Designing a minibinder against a hemerythrin-like protein

How does a small protein hold on to a surface where oily side chains lie among charges, amides and exposed backbone? Covering the oily parts is generally rewarded, but any polar group covered along with them must give up its water. That is the problem posed by this mostly helical site on a hemerythrin-like domain-containing protein from the Bacteroidota/Chlorobiota group.

The target sequence: MQRVKLFEAAHKGLRNALSQFSFLLGKCDFNNSVDIAKLHSLGKDVFMMLSTHANDENSVILTALEEKIPGSSKQDMEDHERLEQEQDAIEKLLDDIKELNAKGAEASGSGAELYIKFSKFHGDYLLHTVEEETETQRLLWENFTDQELHAMRGKIIGRFTPEAFEKWQSYIMPAITQSDLLMMLGGMKANAPEQFTKLVVMAEKFLPAEEFTAIKEKLK

The starting binder: QESSDESLSSLLDIVETLLYLFRYFENNPKSAVSFLINAIDNSSGGDLSSEERKERIKIIMEVVREMKEGSGGDDKEFYEKVLELLAPLL

Here is the predicted structure of the unmutated complex.
Amino acid sequence: MQRVKLFEAAHKGLRNALSQFSFLLGKCDFNNSVDIAKLHSLGKDVFMMLSTHANDENSVILTALEEKIPGSSKQDMEDHERLEQEQDAIEKLLDDIKELNAKGAEASGSGAELYIKFSKFHGDYLLHTVEEETETQRLLWENFTDQELHAMRGKIIGRFTPEAFEKWQSYIMPAITQSDLLMMLGGMKANAPEQFTKLVVMAEKFLPAEEFTAIKEKLK
Amino acid sequence: QESSDESLSSLLDIVETLLYLFRYFENNPKSAVSFLINAIDNSSGGDLSSEERKERIKIIMEVVREMKEGSGGDDKEFYEKVLELLAPLL
């Protein structure tokens, strides 16, 4: 029996966002203000999404798990604290680089430091998401009904502003399988055709043209 | 014969996102409730007893309550109205 997966879609979106930042960081010329601005802008999106995601997990999912089984959330909470410290250092360095560039000062040394720090953070983050998708998910499945797990997800979804929802979909839609996207869109088409049309507009905006064409053909 | 837990889980998978979109694009709780009732009635091939239907409405109302708790400011009013419209069906 396939149980509710609370983490997988969000983590695929975050892994996509982190990968885009990693790629752009490697190509960034820290003497080029256009490159620095692009990296900083992407970083603001990515790191805000990471912070929001951790807060949602702590306040909804891990709180519920801790109430059910005292001590069970400790490892994930400690991981979130450590990752937050790593993230804070990266965000400060990214802001410092933007400031140096605005003053016409050399930023390449700080850029080299950012590259190493982010690479370590990225690896640490990926390992943490694996722990959540294996051990934390197992504990949730063992201790909560699917109804309770859906209630947790509903509370998190209810927090999204319009802008946040669209931002998250821009990273999630291109990062999930075609089958998962078809299941979501097909369910919407059958049950809420007006809302389905709005999601298709997002999918067209966020997917490569070939992928969107294939999706649209299968939805006919 | 499909498990009632799997049917309910499939229903809940679409309900959360659809309620968010009804709030978001239209802010129309009557349309959202109409959708929810149709989705409930169709979720087991249209063969629900009165007791099973009420149980599914109760479960969906719990999800709506959590979505309300997660939302801020004026967005809570949408979910409150959905709950008000579902309650008489119990």

Every structure and outcome here comes from computation, and none from measurement.

The binder has 90 residues, so any residue numbered higher belongs to the target. Its first helix lies across the site, flanked by contacts from the second and third. Each round mutates the best design so far, the template, and is compared with it.

Round 1 is Y20F. In the binder's first helix, Tyr20 rests on the target's Ile157, Phe160 and Phe165 and hydrogen-bonds to the backbone of Phe160 and Thr161. Where does the variant land relative to the template?

Result: Above it in predicted binding, so Y20F is carried forward. Phe20 loses the hydrogen bonds but keeps the packing and lies against Thr161. In this oily patch, the hydroxyl's bonds may not repay the cost of shedding water.

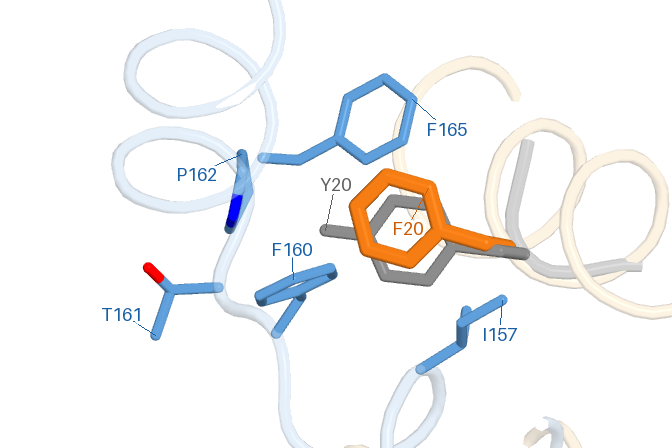
Y20F beside target Ile157, Phe160, Thr161 and Phe165, with the old side chain gray, the new one orange and target residues blue. Dashes in these pictures mark polar contacts in a single prediction; the description keeps to bonds found in a majority of the models.

Round 2 is S71G. Ser71, in a binder loop, only grazes the target's Gly158. Assuming this variant were built, would it beat the template?

Result: Probably not; it is predicted to fall short. Gly71 grazes the same residue, so the contacts do not explain the loss.

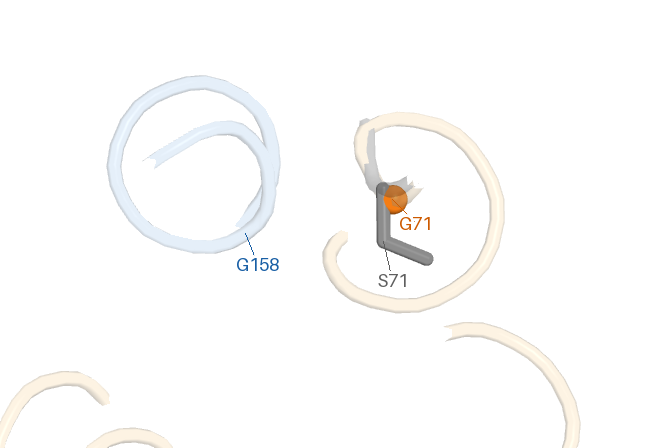
S71G near target Gly158.

Round 3 is Y24H. Tyr24, in the first helix, touches Thr161 and Pro162 and hydrogen-bonds to the Phe160 backbone. Is binding better afterward, or not?

Result: Not better; the prediction is about unchanged, and the template stays. His24 keeps only Pro162. Binder Arg23 loses its hydrogen bonds to the target backbone, while Phe20 gains Pro162. Perhaps these changes offset each other.

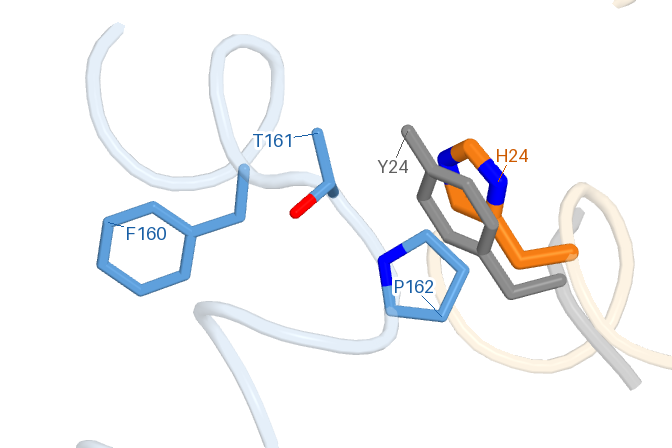
Y24H beside target Phe160, Thr161 and Pro162.

Round 4 is A39L. Ala39, in the second helix, just brushes Asn191. Where does leucine put the design?

Result: Below the template in predicted binding. Leu39 presses against Asn191, and other contacts are gained, but binder Thr17 loses Met188 and Leu18 loses Ala192. The added bulk may lever the first helix off those nonpolar partners.

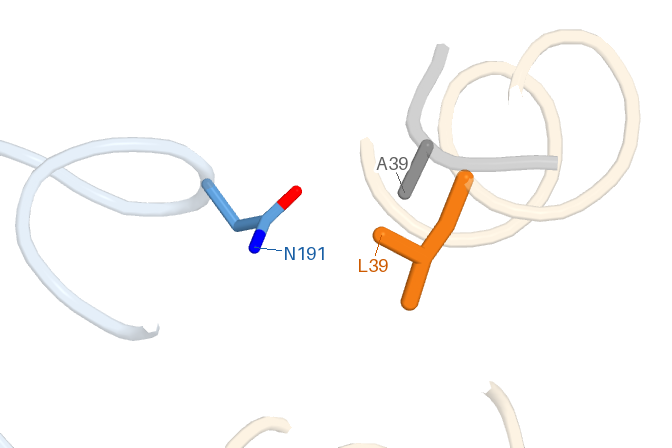
A39L beside target Asn191.

Round 5 is G70Q. Gly70, in the third helix, makes faint contact with Lys155, Gly158 and Arg159. If built, would the variant outdo the template?

Result: Probably not; its modelled binding is weaker. Yet Gln70 settles against those residues and hydrogen-bonds to Arg159, and binder Glu66 gains a salt bridge to Lys155. The contacts leave this unexplained, though exposed polar bonds often add little over bonds to water.

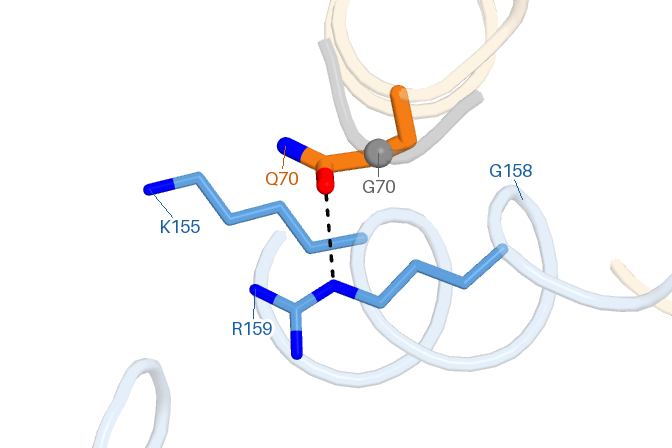
G70Q with target Lys155, Gly158 and Arg159.

Round 6 combines L18I and E66L. Leu18, in the first helix, sits on Met188 and Ala192; Glu66, in the third, lies against Ala151 and Lys155. Does the pair improve binding?

Result: No, predicted binding is worse. Ile18 keeps Met188 but loses Ala192, and Leu66 trades Lys155 for Glu148. The altered shape at 18 or the loss of an acid near a lysine could be responsible; this round cannot separate them.

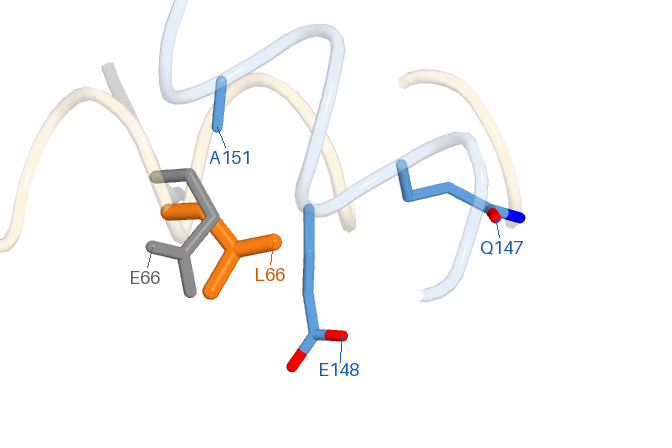
E66L near target Gln147, Glu148 and Ala151, with the old binder laid onto the new pose.

Round 7 is E26M. Glu26, in the first helix, hydrogen-bonds to Gln195 but sits near the like charge of Glu194. Where does the variant stand against the template?

Result: Below it, by prediction. Met26 hardly reaches either residue. Removing the repulsion apparently does not make up for losing a polar partner for Gln195.

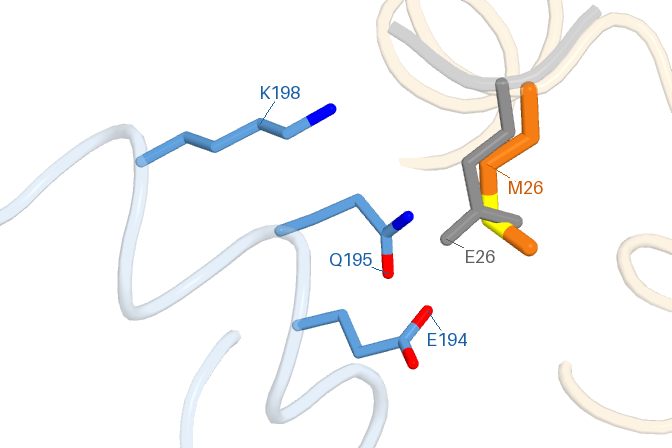
E26M near target Glu194, Gln195 and Lys198.

Round 8 is F35S. Phe35, in the second helix, leans on Asn191 and Ala192. Would this variant, if made, beat the template?

Result: Most likely yes, the prediction says, and F35S joins the template. Ser35 hydrogen-bonds to the backbone of Asn191. A small polar group seems to suit this spot better than a large ring, whether through the new bond or through reduced crowding.

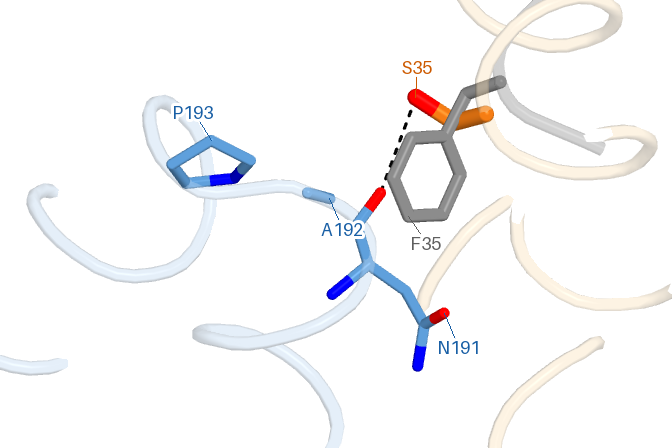
F35S beside target Asn191, Ala192 and Pro193.

Round 9 is V63I. Val63, in the third helix, scarcely reaches His150 and Ala151. Is binding better with isoleucine, or not?

Result: Better, yes, as computed, and V63I is kept. Ile63 now rests against His150, with no contact changes elsewhere. One extra carbon probably closes a small gap without disturbing the neighbors.

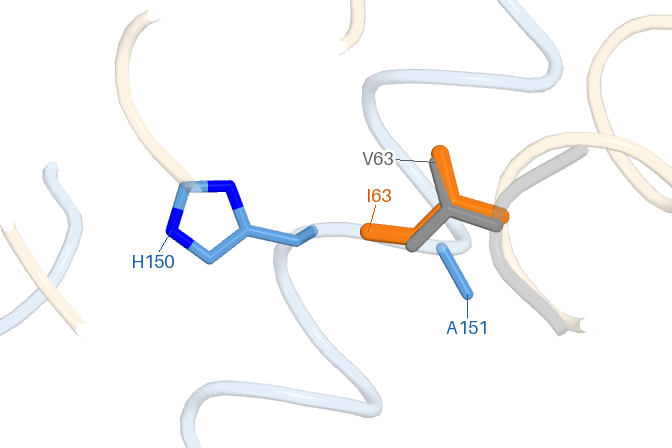
V63I beside target His150 and Ala151.

Round 10 is M67F. Met67, in the third helix, lies over Gly154 and Ile157. Where does this variant land?

Result: Far below the template in predicted binding. Phe67 keeps both partners and adds Gly158, but binder Glu16 loses Gly154 and Ile157, and Leu12 loses its backbone hydrogen bond to His150. Glycines let another helix come very close, and a rigid ring may wedge apart what flexible methionine accommodates.

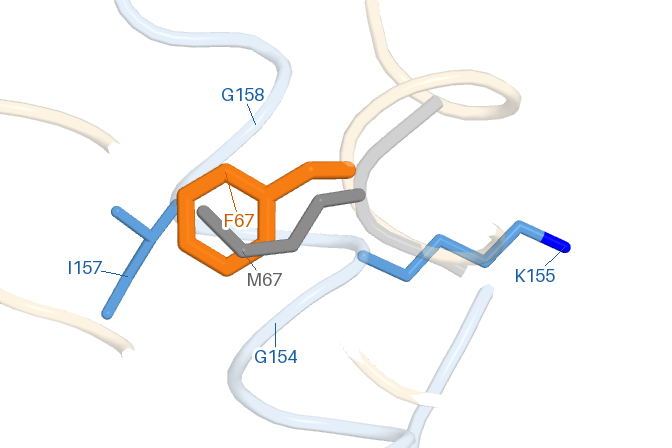
M67F against target Gly154, Ile157 and Gly158.

Round 11 is F20I. Phe20 sits against Ile157, Phe160 and Phe165. Assuming it were built, would the isoleucine variant beat the template?

Result: Probably not; they are predicted to be even, and Phe20 stays. Ile20 holds Ile157 and Phe165 but lets go of Phe160, while binder Glu26 gains a salt bridge to Lys198. Nonpolar character seems to matter more here than aromaticity.

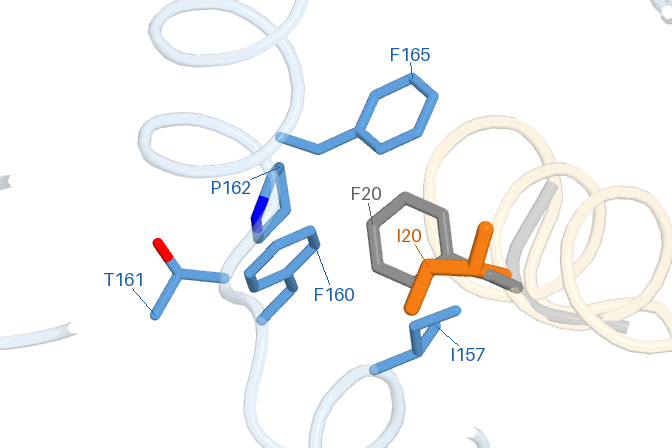
F20I among target Ile157, Phe160 and Phe165.

Round 12 is F20Y, returning the hydroxyl to the ring that touches Ile157, Phe160 and Phe165, now with Ser35 and Ile63 present. Does binding improve?

Result: No, it is predicted to be worse. Tyr20 keeps the packing and regains its hydrogen bonds to the Phe160 and Thr161 backbone. Phenylalanine thus leads tyrosine in both backgrounds, supporting the idea that this hydroxyl costs more than it earns.

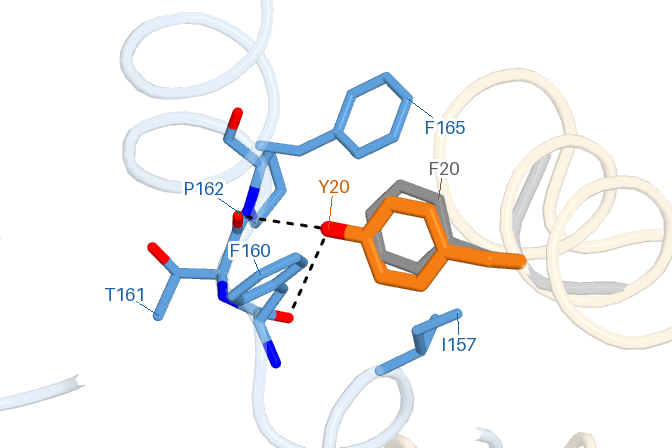
F20Y with target Ile157, Phe160, Thr161 and Phe165.

Round 13 pairs F20H with R23F. Phe20 covers Ile157, Phe160 and Phe165, while Arg23, about a helical turn along, hydrogen-bonds to the backbone of Gly158 and Phe160. Where does the pair land?

Result: Far below the template, as modelled. His20 keeps the same neighbors, and Phe23 gives up the hydrogen bonds for contact with Pro162. A polar ring in the oily patch is a plausible cause, but so is the replacement of arginine, and neither is tested alone.

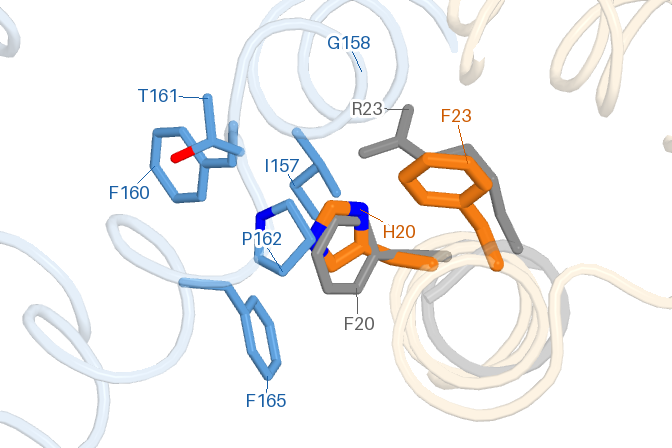
F20H and R23F near target Ile157, Gly158, Phe160, Pro162 and Phe165.

Round 14 is L21Y. Leu21, in the first helix, nestles among Phe165, Met188, Gln195 and Leu199. Would tyrosine, if built in, beat the template?

Result: Probably not; predicted binding is level, and Leu21 stays. Tyr21 leaves Gln195, reaches Met184 and hydrogen-bonds to Gln169, while binder Ile14 loses Asn191 and Glu16 loses its packing against Arg153. There appears to be room for a ring, but no net reward.

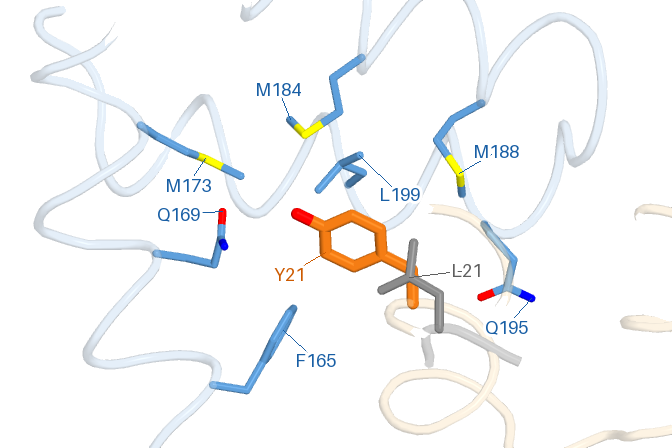
L21Y among target Phe165, Gln169, Met184, Met188 and Leu199.

Round 15 is S71N. The loop residue Ser71 lightly touches Gly158 and Arg159. Is binding better with asparagine?

Result: No, the computed binding is worse, although Asn71 hydrogen-bonds to the Gly158 backbone. Glycine also falls short here, so serine may suit the loop's own shape; the contacts offer no explanation.

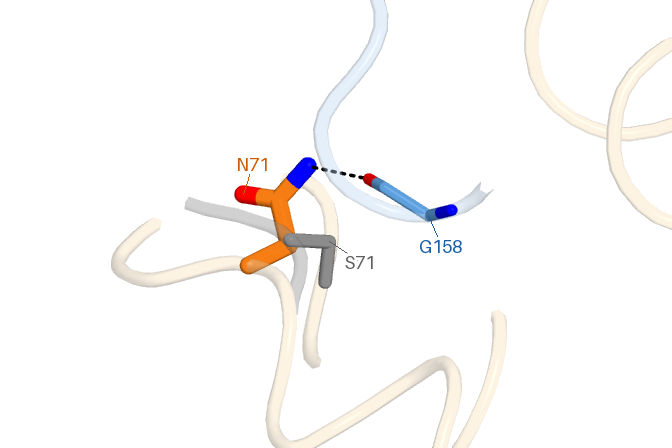
S71N beside target Gly158.

Round 16 combines F22Y and Y24H in the first helix. Phe22 lies on Ala192 and Gln195, and Tyr24 on Pro162. Where does the pair stand relative to the template?

Result: Above it in predicted binding, and both mutations are carried forward. Tyr22 and His24 keep their predecessors' partners. Binder Phe20 gains Pro162 and Phe25 gains Met202, while Leu21 loses Met188 and Arg23 loses its bonds to the target backbone. The helix may sit more favorably. Y24H alone is neutral on an earlier template, but F22Y is never tried alone, so the credit belongs to the pair.

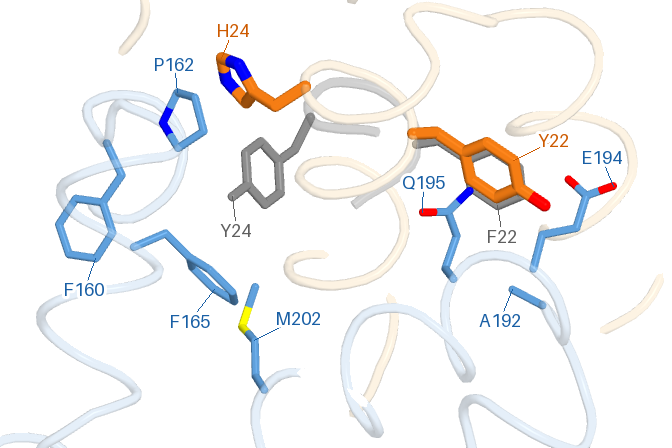
F22Y and Y24H near target Pro162, Ala192, Gln195 and Met202.

Round 17 is L18M. Leu18 rests on Met188 and Ala192. Assuming it were built, would this variant beat the template?

Result: Probably not; the prediction has them even, and Leu18 stays. Met18 keeps both partners and adds Asn191, suggesting that either side chain covers this patch adequately.

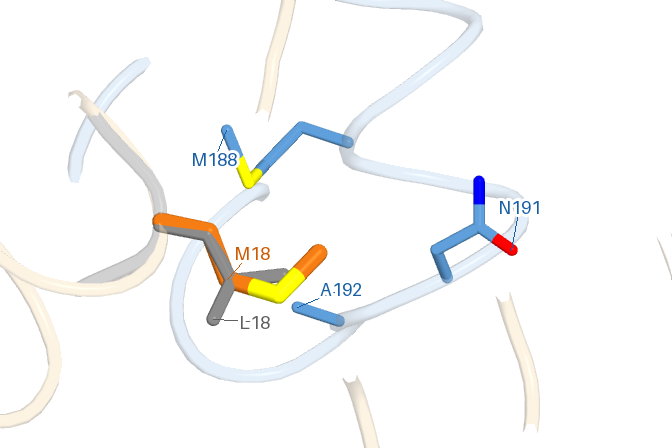
L18M beside target Met188, Asn191 and Ala192.

The best design overall comes from round 16 and carries Y20F, F22Y, Y24H, F35S and V63I. It is predicted to bind far better than the starting binder, with a confidently modelled interface.

Its sequence: QESSDESLSSLLDIVETLLFLYRHFENNPKSAVSSLINAIDNSSGGDLSSEERKERIKIIMEIVREMKEGSGGDDKEFYEKVLELLAPLL

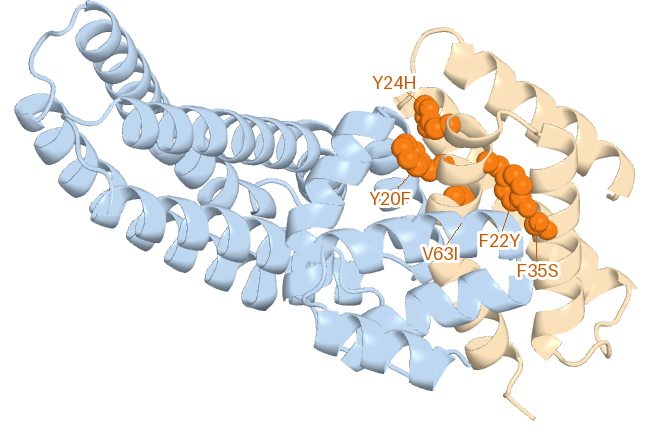
The whole final complex, with the target pale blue, the binder pale orange and side chains that differ from the start as orange spheres.

So what does this target want? The predictions favor a first helix that carries the interface on nonpolar side chains: phenylalanine or isoleucine at binder position 20 against the target's Ile157 and Phe165, leucine or methionine at 18 over Met188 and Ala192, and leucine or tyrosine at 21 near Phe165 and Leu199. They favor Tyr22 and His24 together, with Phe25 reaching Met202, and Glu26 facing Gln195 and Lys198.

On the flanks, they favor a close fit: serine at 35 and alanine at 39 beside Asn191, isoleucine at 63 against His150, methionine at 67 over Gly154, and the original Gly70 and Ser71. They disfavor a hydroxyl on the ring at 20, methionine at 26, and added bulk at 39 and especially 67. An extra hydrogen bond is no guarantee either: at 20, 70 and 71, it comes with weaker predicted binding.